# Side-chain preferences of a minibinder against a bacterial tRNA methyltransferase

The starting design is a 69-residue helical minibinder that lays its first and third helices against a bacterial tRNA (guanine(46)-N(7))-methyltransferase.

Target sequence: MHSAIQSSHPNGEPSPALPGRSRPVTSNQEGLHPRLEATVRKHLATPFRRPPAPYSRQAYAALAARLAAHGGPLVLDSACGTGESTAALALRHPQALVVGVDQSAERIGRGLRKLGAGLPPNALLLRADVTDLWALLVQDGVRLARHYLLYPNPWPKAEHLQRRWHGHPRLRELLALGGRIELRTNWRLYAEEFQAALAWAGIASEMEAVRDDAPPLTPFERKYRASGHALVRLVAQAGNTPVER

Starting design: MSNLTQKQRDEFVRVVEEFIRLAAPGEPARKAEAKKLGLDFMEKNKDDAEYFSAIQATLKVLFRELGVK

A model of the two together, with the target as the first chain:
């Protein structure tokens, strides 16, 4: 029997959107954050000094073994949640090692149980701090073929700019990983800020609507389409990875 | 692209997982056990140059990240 008297998130993280219905992002910002350029330029110029956490180092050690054993291109699905997108991406990129990373042990555990034997052999789900993993990969000179940033927490309050990926102190590592970056979001301003951040780093990008004529990559994307709201896709080449191979 | 067989890849993953299980708690005796596991595995495979090279690279990361001397 299921208890209906309490939320699964009593404190801390925001409540998830209702099934089959998602809410648009609301924000007190009318345009690009007024400190966006200063923040981005600072973070591109200044190394972030916090060392990776022990649990992230542990996860990275496991990844390094899989990467060495695999030998092919690396695809990263950052903040993958329960990993349905990671599994889908592994089918789309059969020659790659496709790694989903999420900081929540609960979400990763749930994803492993739910996916079970359905997780493709070239997929790996890791519990790690996402930006710690970026830093550890960069430390060892690892470059991505593709980097997916699918429906990141929008952090819509202006005071949370540095929690957005493009405002994060490890933006430098995100870009140093290289590869084809694909951001998807339900908050157009997030994508516009990300695009501006890329431009200040000298990286061109294309923004377009996510089309409804392809299977959704994530449970969030499936639910958001059912609510009728537009989804935005931003694509950039952040390194030497060719557009075609 | 790696020339490792699927059997080698599966074995490699299992050995690394055991290494991490041993070393992660941080106890010196368990770290020493992990070190022996890794070095024995490397020695066992030294005649397969590609596999040996992958094992060496991974042990470097494991020793560094898990604090194994």
């Amino acid at each position: 029997m299921h208890s209906a008297i309490q939320s699964s998130h009593p404190n801390g993280e925001p409540s998830p959107a209702l099934p089959g219905r998602s809410r648009p992002v609301t924000s007190n910002q009318e345009g690009l954050h007024p400190r966006l350029e200063a923040t981005v330029r600072k973070h591109l110029a200044t190394p972030f000094r916090r060392p990776p956490a022990p649990y992230s180092r542990q996860a990275y050690a496991a990844l390094a073994a899989r990467l060495a054993a695999h030998g092919g291109p690396l695809v990263l699905d950052s903040a993958c949640g329960t990993g349905e997108s990671t599994a889908a991406l592994a089918l789309r990129h059969p020659q790659a090692l496709v790694v989903g990373v999420d900081q929540s042990a609960e979400r990763i555990g749930r994803g492993l149980r739910k996916l079970g034997a359905g997780l493709p052999p070239n997929a790996l789900l890791l519990r790690a701090d996402v930006t710690d993993l970026w830093a550890l990969l960069v430390q060892d000179g690892v470059r991505l073929a593709r980097h997916y940033l699918l429906y990141p927490n929008p952090w819509p309050k202006a005071e949370h700019l540095q929690r957005r990926w493009h405002g994060h102190p490890r933006l430098r590592e995100l870009l140093a990983l290289g590869g084809r970056i694909e951001l998807r979001t339900n908050w157009r301003l997030y994508a516009e800020e990300f695009q501006a951040a890329l431009a200040w780093a000298g990286i061109a990008s294309e923004m377009e609507a996510v089309r409804d004529d392809a299977p959704p990559l994530t449970p969030f994307e499936r639910k958001y389409r059912a609510s009728g709201h537009a989804l935005v896709r931003l694509v950039a080449q952040a390194g030497n990875t060719p557009v075609e191979r | 692209m790696s020339n490792l067989t699927q059997k080698q890849r599966d074995e490699f993953v299992r050995v690394v997982e055991e290494f991490i299980r041993l070393a992660a708690p941080g106890e010196p005796a368990r770290k020493a056990e992990a070190k022996k596991l890794g070095l024995d595995f490397m020695e066992k495979n030294k005649d397969d140059a590609e596999y040996f090279s992958a094992i060496q690279a991974t042990l470097k990361v494991l020793f560094r990240e898990l604090g194994v001397k």

All structures here are predictions, and every shift in binding is computed from them rather than measured.

The site centres on an alanine-rich target helix. From binder helix 1, R9, F12, V13, V16, I20 and A24 follow it from target A69 back to Q58. From binder helix 3, T58, V61 and L62 cover target Y60, A61, A64 and A65. At the polar edge, binder R64 forms a salt bridge with target D140, while binder E65 pairs with target R57 and hydrogen-bonds to target Q139.

Each mutant is made from, and compared with, the current lead, initially the starting design. Residues belong to the binder unless labelled as the target's.

## The polar edge and the central helix

With M1L, T58R and E65I, computed binding goes down. The mutant cannot be placed reliably, so only the old contacts offer clues. Isoleucine cannot reproduce the bonds of E65 to target R57 and Q139, and arginine may be too long for the space T58 occupies against target A65.

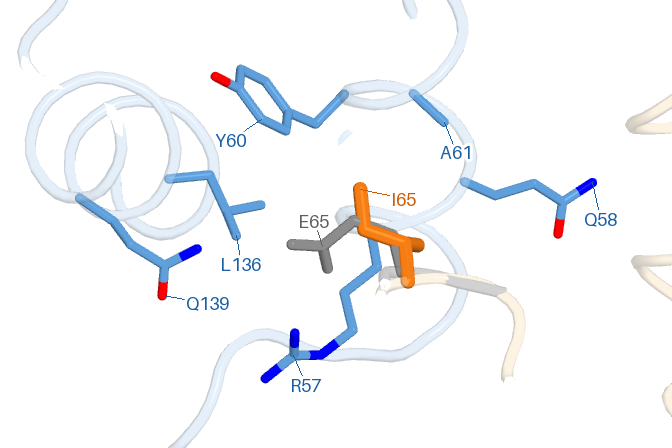
E65I is overlaid on the lead's pose, with the old side chain gray, the new one orange, and target residues including R57 and Q139 blue. These views use one predicted model apiece and draw its polar contacts as dashes; the text goes by what most predictions agree on, which may be fewer bonds.

R9K, V13I and E65L together also lower computed binding. No dependable pose emerges. The first two changes keep similar chemistry beside target A69 and R66, which makes the loss of the negative charge facing target R57 the likelier cause.

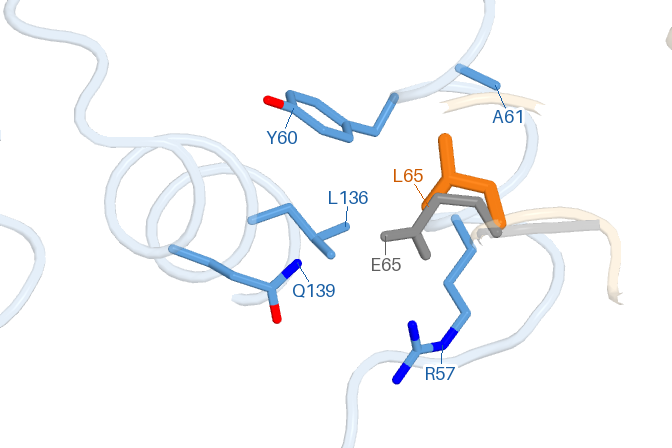
E65L is overlaid on the lead's pose near target R57, Y60 and Q139.

Computed binding falls for the mutant carrying R9G, F12R and V61F, and its placement is uncertain. Glycine removes a side chain that rests on target A69, arginine brings charge to target A68 and A69, and phenylalanine may crowd target Y60 and A64.

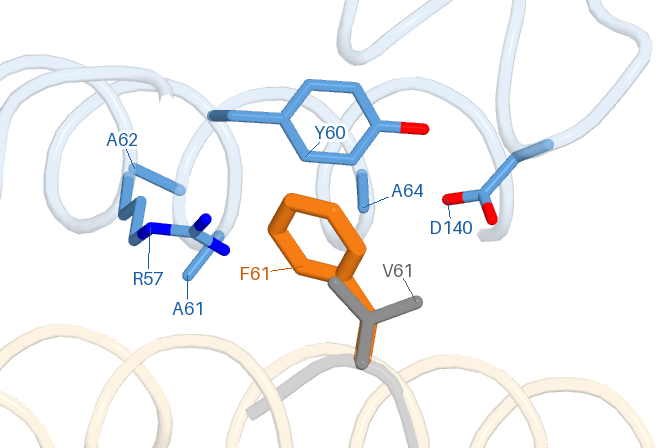
V61F is superimposed on the lead beside target Y60, A64 and D140.

Combining F12E, A54T and L62F sends computed binding down, with no trustworthy pose. Glutamate is a poor partner for the target alanines under F12, and a ring may not fit where L62 meets target A61. A54 has no stable contact to lose.

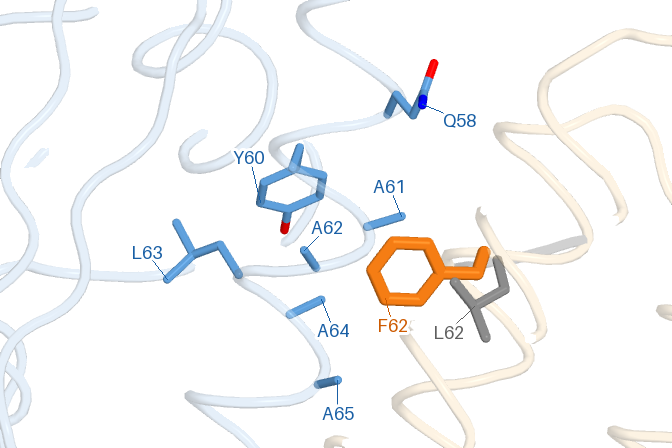
L62F is laid onto the lead's pose near target Q58, A61 and A65.

With S2V and E65Q, computed binding drops, and the geometry is unresolved. Glutamine keeps the size of glutamate but lacks its charge, which suggests that the salt bridge to target R57 matters. However, S2V may also cost the hydrogen bond to the backbone of target A69.

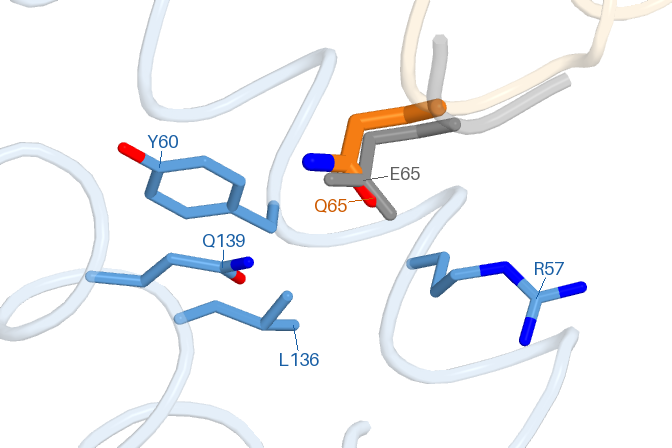
E65Q is shown with target R57, Y60, L136 and Q139.

The pair L4K and E65K reduces computed binding and leaves the pose in doubt. L4 only grazes target A69, so suspicion falls on position 65, where lysine would present a positive charge to the equally positive target R57.

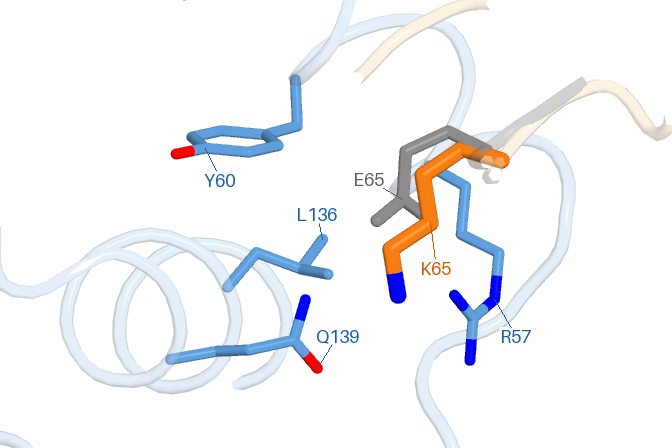
E65K is overlaid on the lead's pose beside target R57 and Q139.

## The N-terminal loop and the alanine-rich face

M1P with F12L raises computed binding sharply, and this mutant becomes the current lead. Proline, like methionine, only brushes target G71. L12 lies against target A65, whereas F12 covers target A68 and A69. Meanwhile T58 gains contact with target A64, and L66 with target A61. The smaller leucine may let the helices settle closer, although its effect cannot be separated from the proline's.

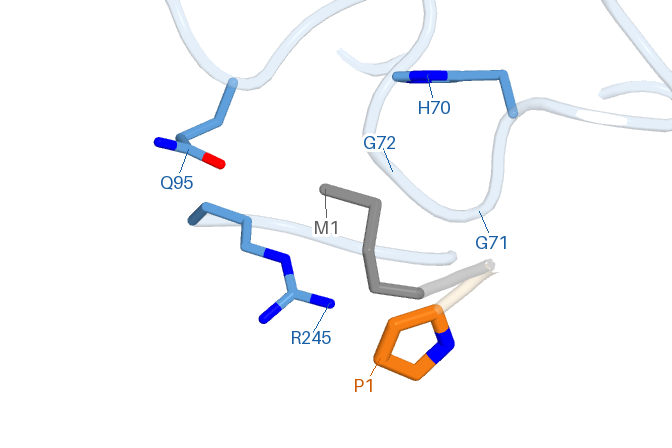
M1P is shown near target H70, G71, G72 and Q95.

P1T, I20G and T58L send computed binding far down, and no reliable complex is predicted. I20 spans target Q58, A61 and A62, so glycine removes broad packing and may also loosen helix 1. Leucine may overfill the space between position 58 and target A64 and A65.

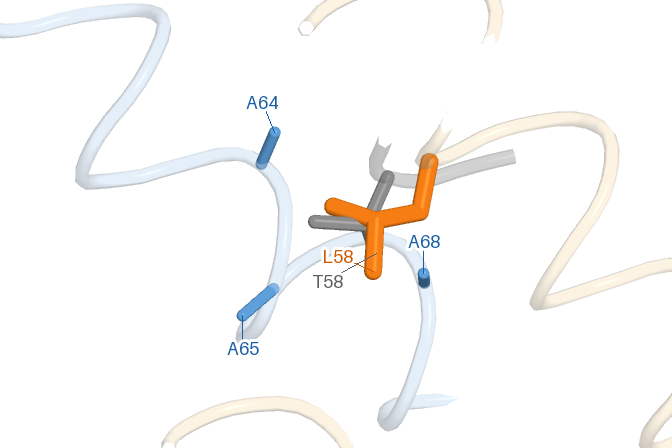
T58L is shown with target A64, A65 and A68.

Computed binding falls steeply with A54L and V61Y. In the lead, A54 sits against target A68, and V61 against target Y60 and A64. The mutant has no settled pose, but both changes add bulk that could hold helix 3 off the surface.

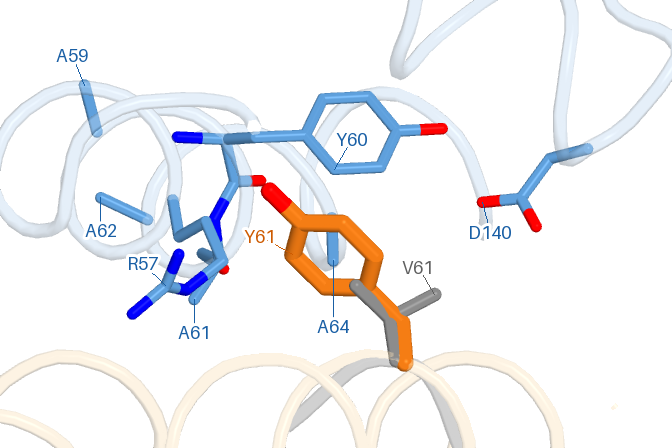
V61Y is superimposed on the lead near target Y60, A64 and D140.

With S2N, E11D and L62A, computed binding goes up by a large margin, and all three changes pass into the current lead. N2 hydrogen-bonds to the backbone of target A68 and A69, where serine in the preceding lead only skims the surface. The longer reach of the amide plausibly helps. Position 11 stays out of steady contact, and alanine at 62 largely gives up target A61. R9 gains a hydrogen bond to the backbone of target A69 and V13 reaches target A65, while L12, A54 and T58 lose some packing.

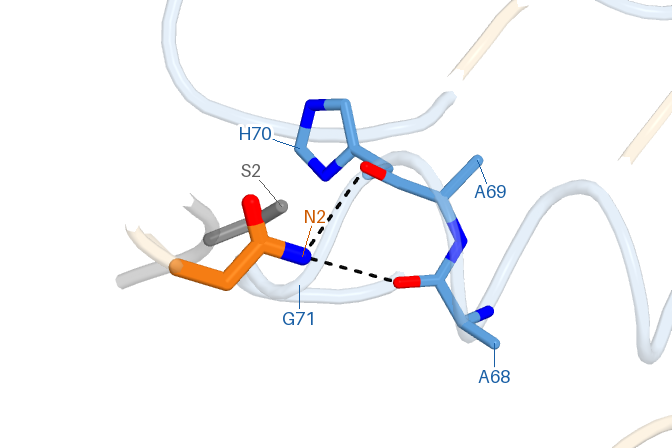
S2N is shown beside target A68, A69, H70 and G71.

## Contacts along helices 1 and 3

V13I and V61K leave computed binding about level, so the lead stands. I13 keeps target R66 and trades target A65 for A69. K61 keeps target A64 and trades target Y60 for D140. These exchanges may balance out, with the flexible lysine tolerated beside an acidic neighbour.

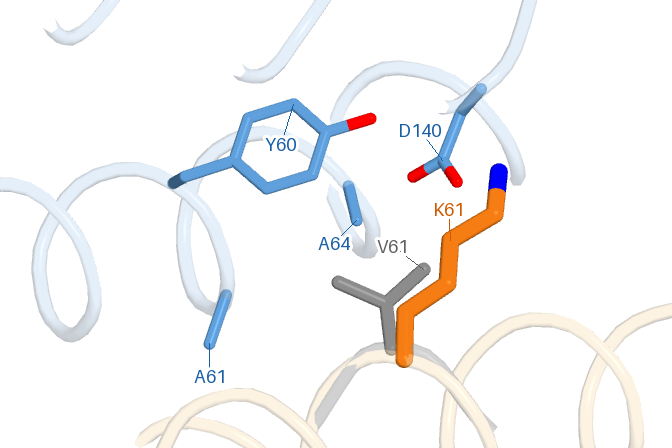
V61K is shown with target Y60, A61, A64 and D140.

V13F, R64H and L66Q bring a large drop in computed binding, without a credible pose. Phenylalanine may be too big where V13 meets target A65 and R66. Histidine, shorter and mostly neutral, is unlikely to preserve the salt bridge to target D140, and glutamine replaces a nonpolar contact with target Q58.

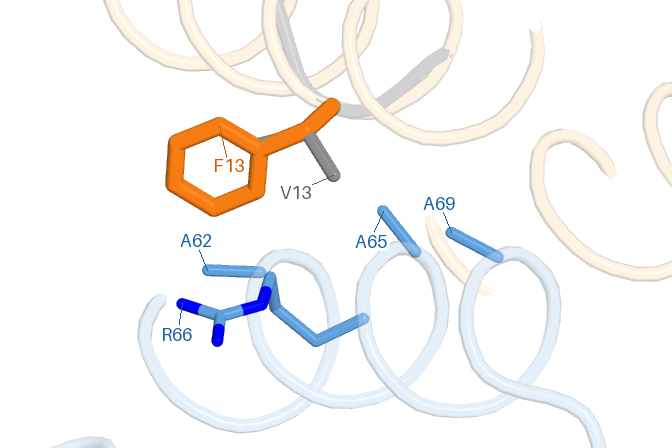
V13F is laid onto the lead's pose near target A65, R66 and A69.

For T58F, E65H and L66R, computed binding goes down heavily. The new contacts cannot be determined, but a ring would probably crowd target A65. The other changes remove the acidic partner of target R57 and add a positive charge close by.

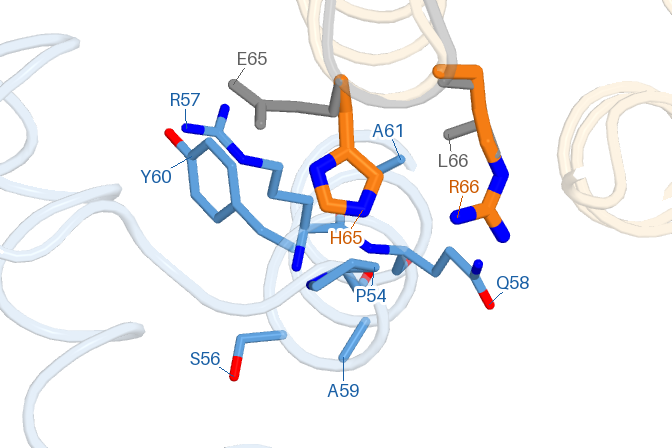
E65H and L66R are overlaid on the lead's pose near target R57, Q58 and Y60.

N2T, L12W and V13D cut computed binding sharply. T2 touches target A69 but lacks the hydrogen bonds of asparagine. D13 scarcely reaches target R66 despite their opposite charges, and R9 loses its packing on target A69. W12 does lie against target A65 and A68, apparently without offsetting these losses.

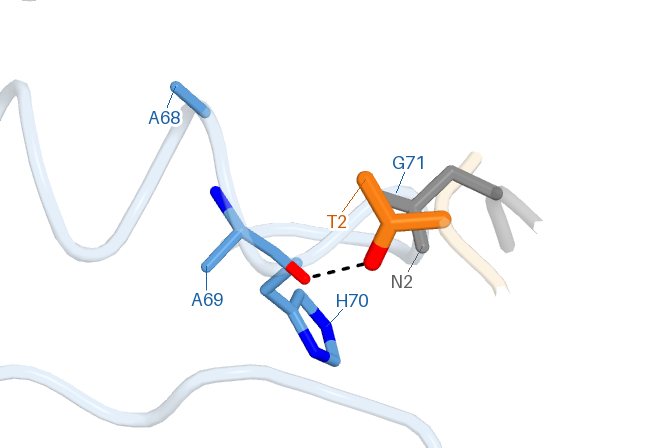
N2T is shown with target A68, A69, H70 and G71.

Computed binding goes up with T58A, V61I and R64K, making this mutant the current lead. A58 still meets target A65, and K64 retains the salt bridge to target D140. I61 keeps target Y60 and A64 and extends to D140. Farther away, P1 settles against target H70 and Q95 and N2 forms a backbone hydrogen bond with target H70, while V13 leaves target A65. The gain may reflect a small reseating of the whole binder.

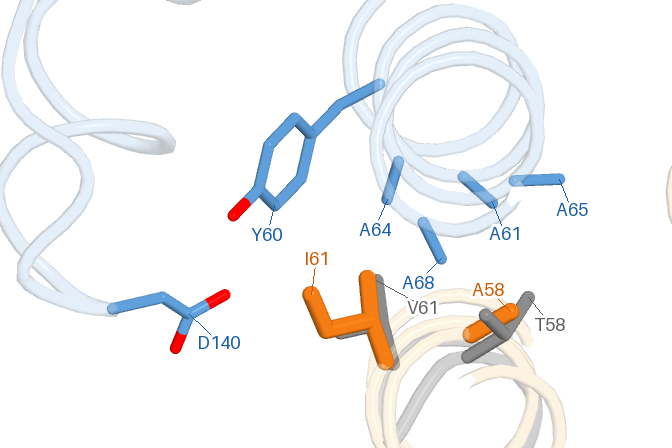
V61I and T58A are shown with target Y60, A64, A65 and D140.

## The target loop beyond the helix

With P1S and R9Q, computed binding is essentially unchanged, and neither change is kept. S1 exchanges the packing of proline on target H70 and Q95 for backbone hydrogen bonds with target G71 and G72. Q9 still touches target A69 but loses the hydrogen bond, and N2 gives up its bond to target H70 and its packing on target G71. Gains and losses appear to cancel.

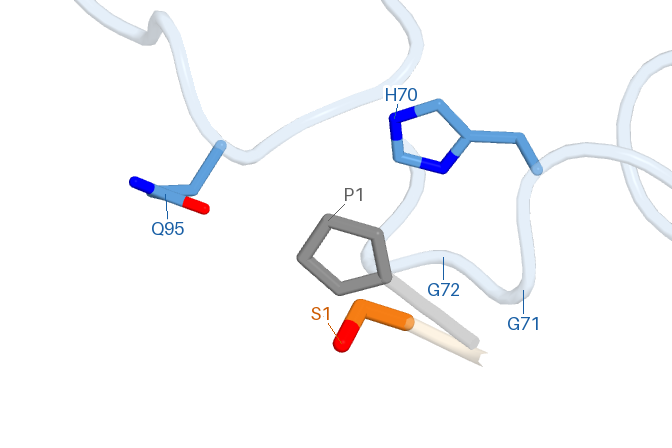
P1S is shown beside target H70, G71, G72 and Q95.

## What the target asks of a binder

The best design overall carries M1P, S2N, E11D, F12L, T58A, V61I, L62A and R64K. Its interface is predicted with confidence, and its computed binding is far above that of the start.

Final design: PNNLTQKQRDDLVRVVEEFIRLAAPGEPARKAEAKKLGLDFMEKNKDDAEYFSAIQAALKIAFKELGVK

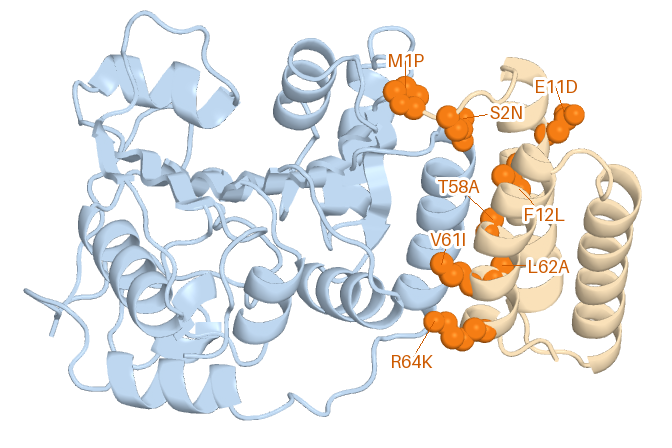
The final complex shows the target in pale blue and the binder in pale orange, with side chains that differ from the start as orange spheres.

Because every mutant combines changes, preferences at single positions remain inferences. Over the target's alanines, the predictions favor compact nonpolar side chains: leucine at 12, valine at 13 and 16, isoleucine at 20 and 61, and alanine at 54, 58 and 62. Mutants with bulky residues at 54 or 58, aromatic rings at 13, 61 or 62, charge at 12 or 13, or glycine at 20 all lose computed binding.

At the polar edge, the predictions favor glutamate at 65, facing target R57 and Q139, since every mutant that replaces it fares worse. Position 64 appears to suit either arginine or lysine opposite target D140. At the other end of the site, they favor asparagine at 2 and arginine at 9, hydrogen-bonded to the target backbone around A68 to H70, with proline at 1 packed alongside, although positions 1 and 9 show some tolerance. The favored binder thus lies close over a flat, nonpolar helix and is held by polar contacts at both ends.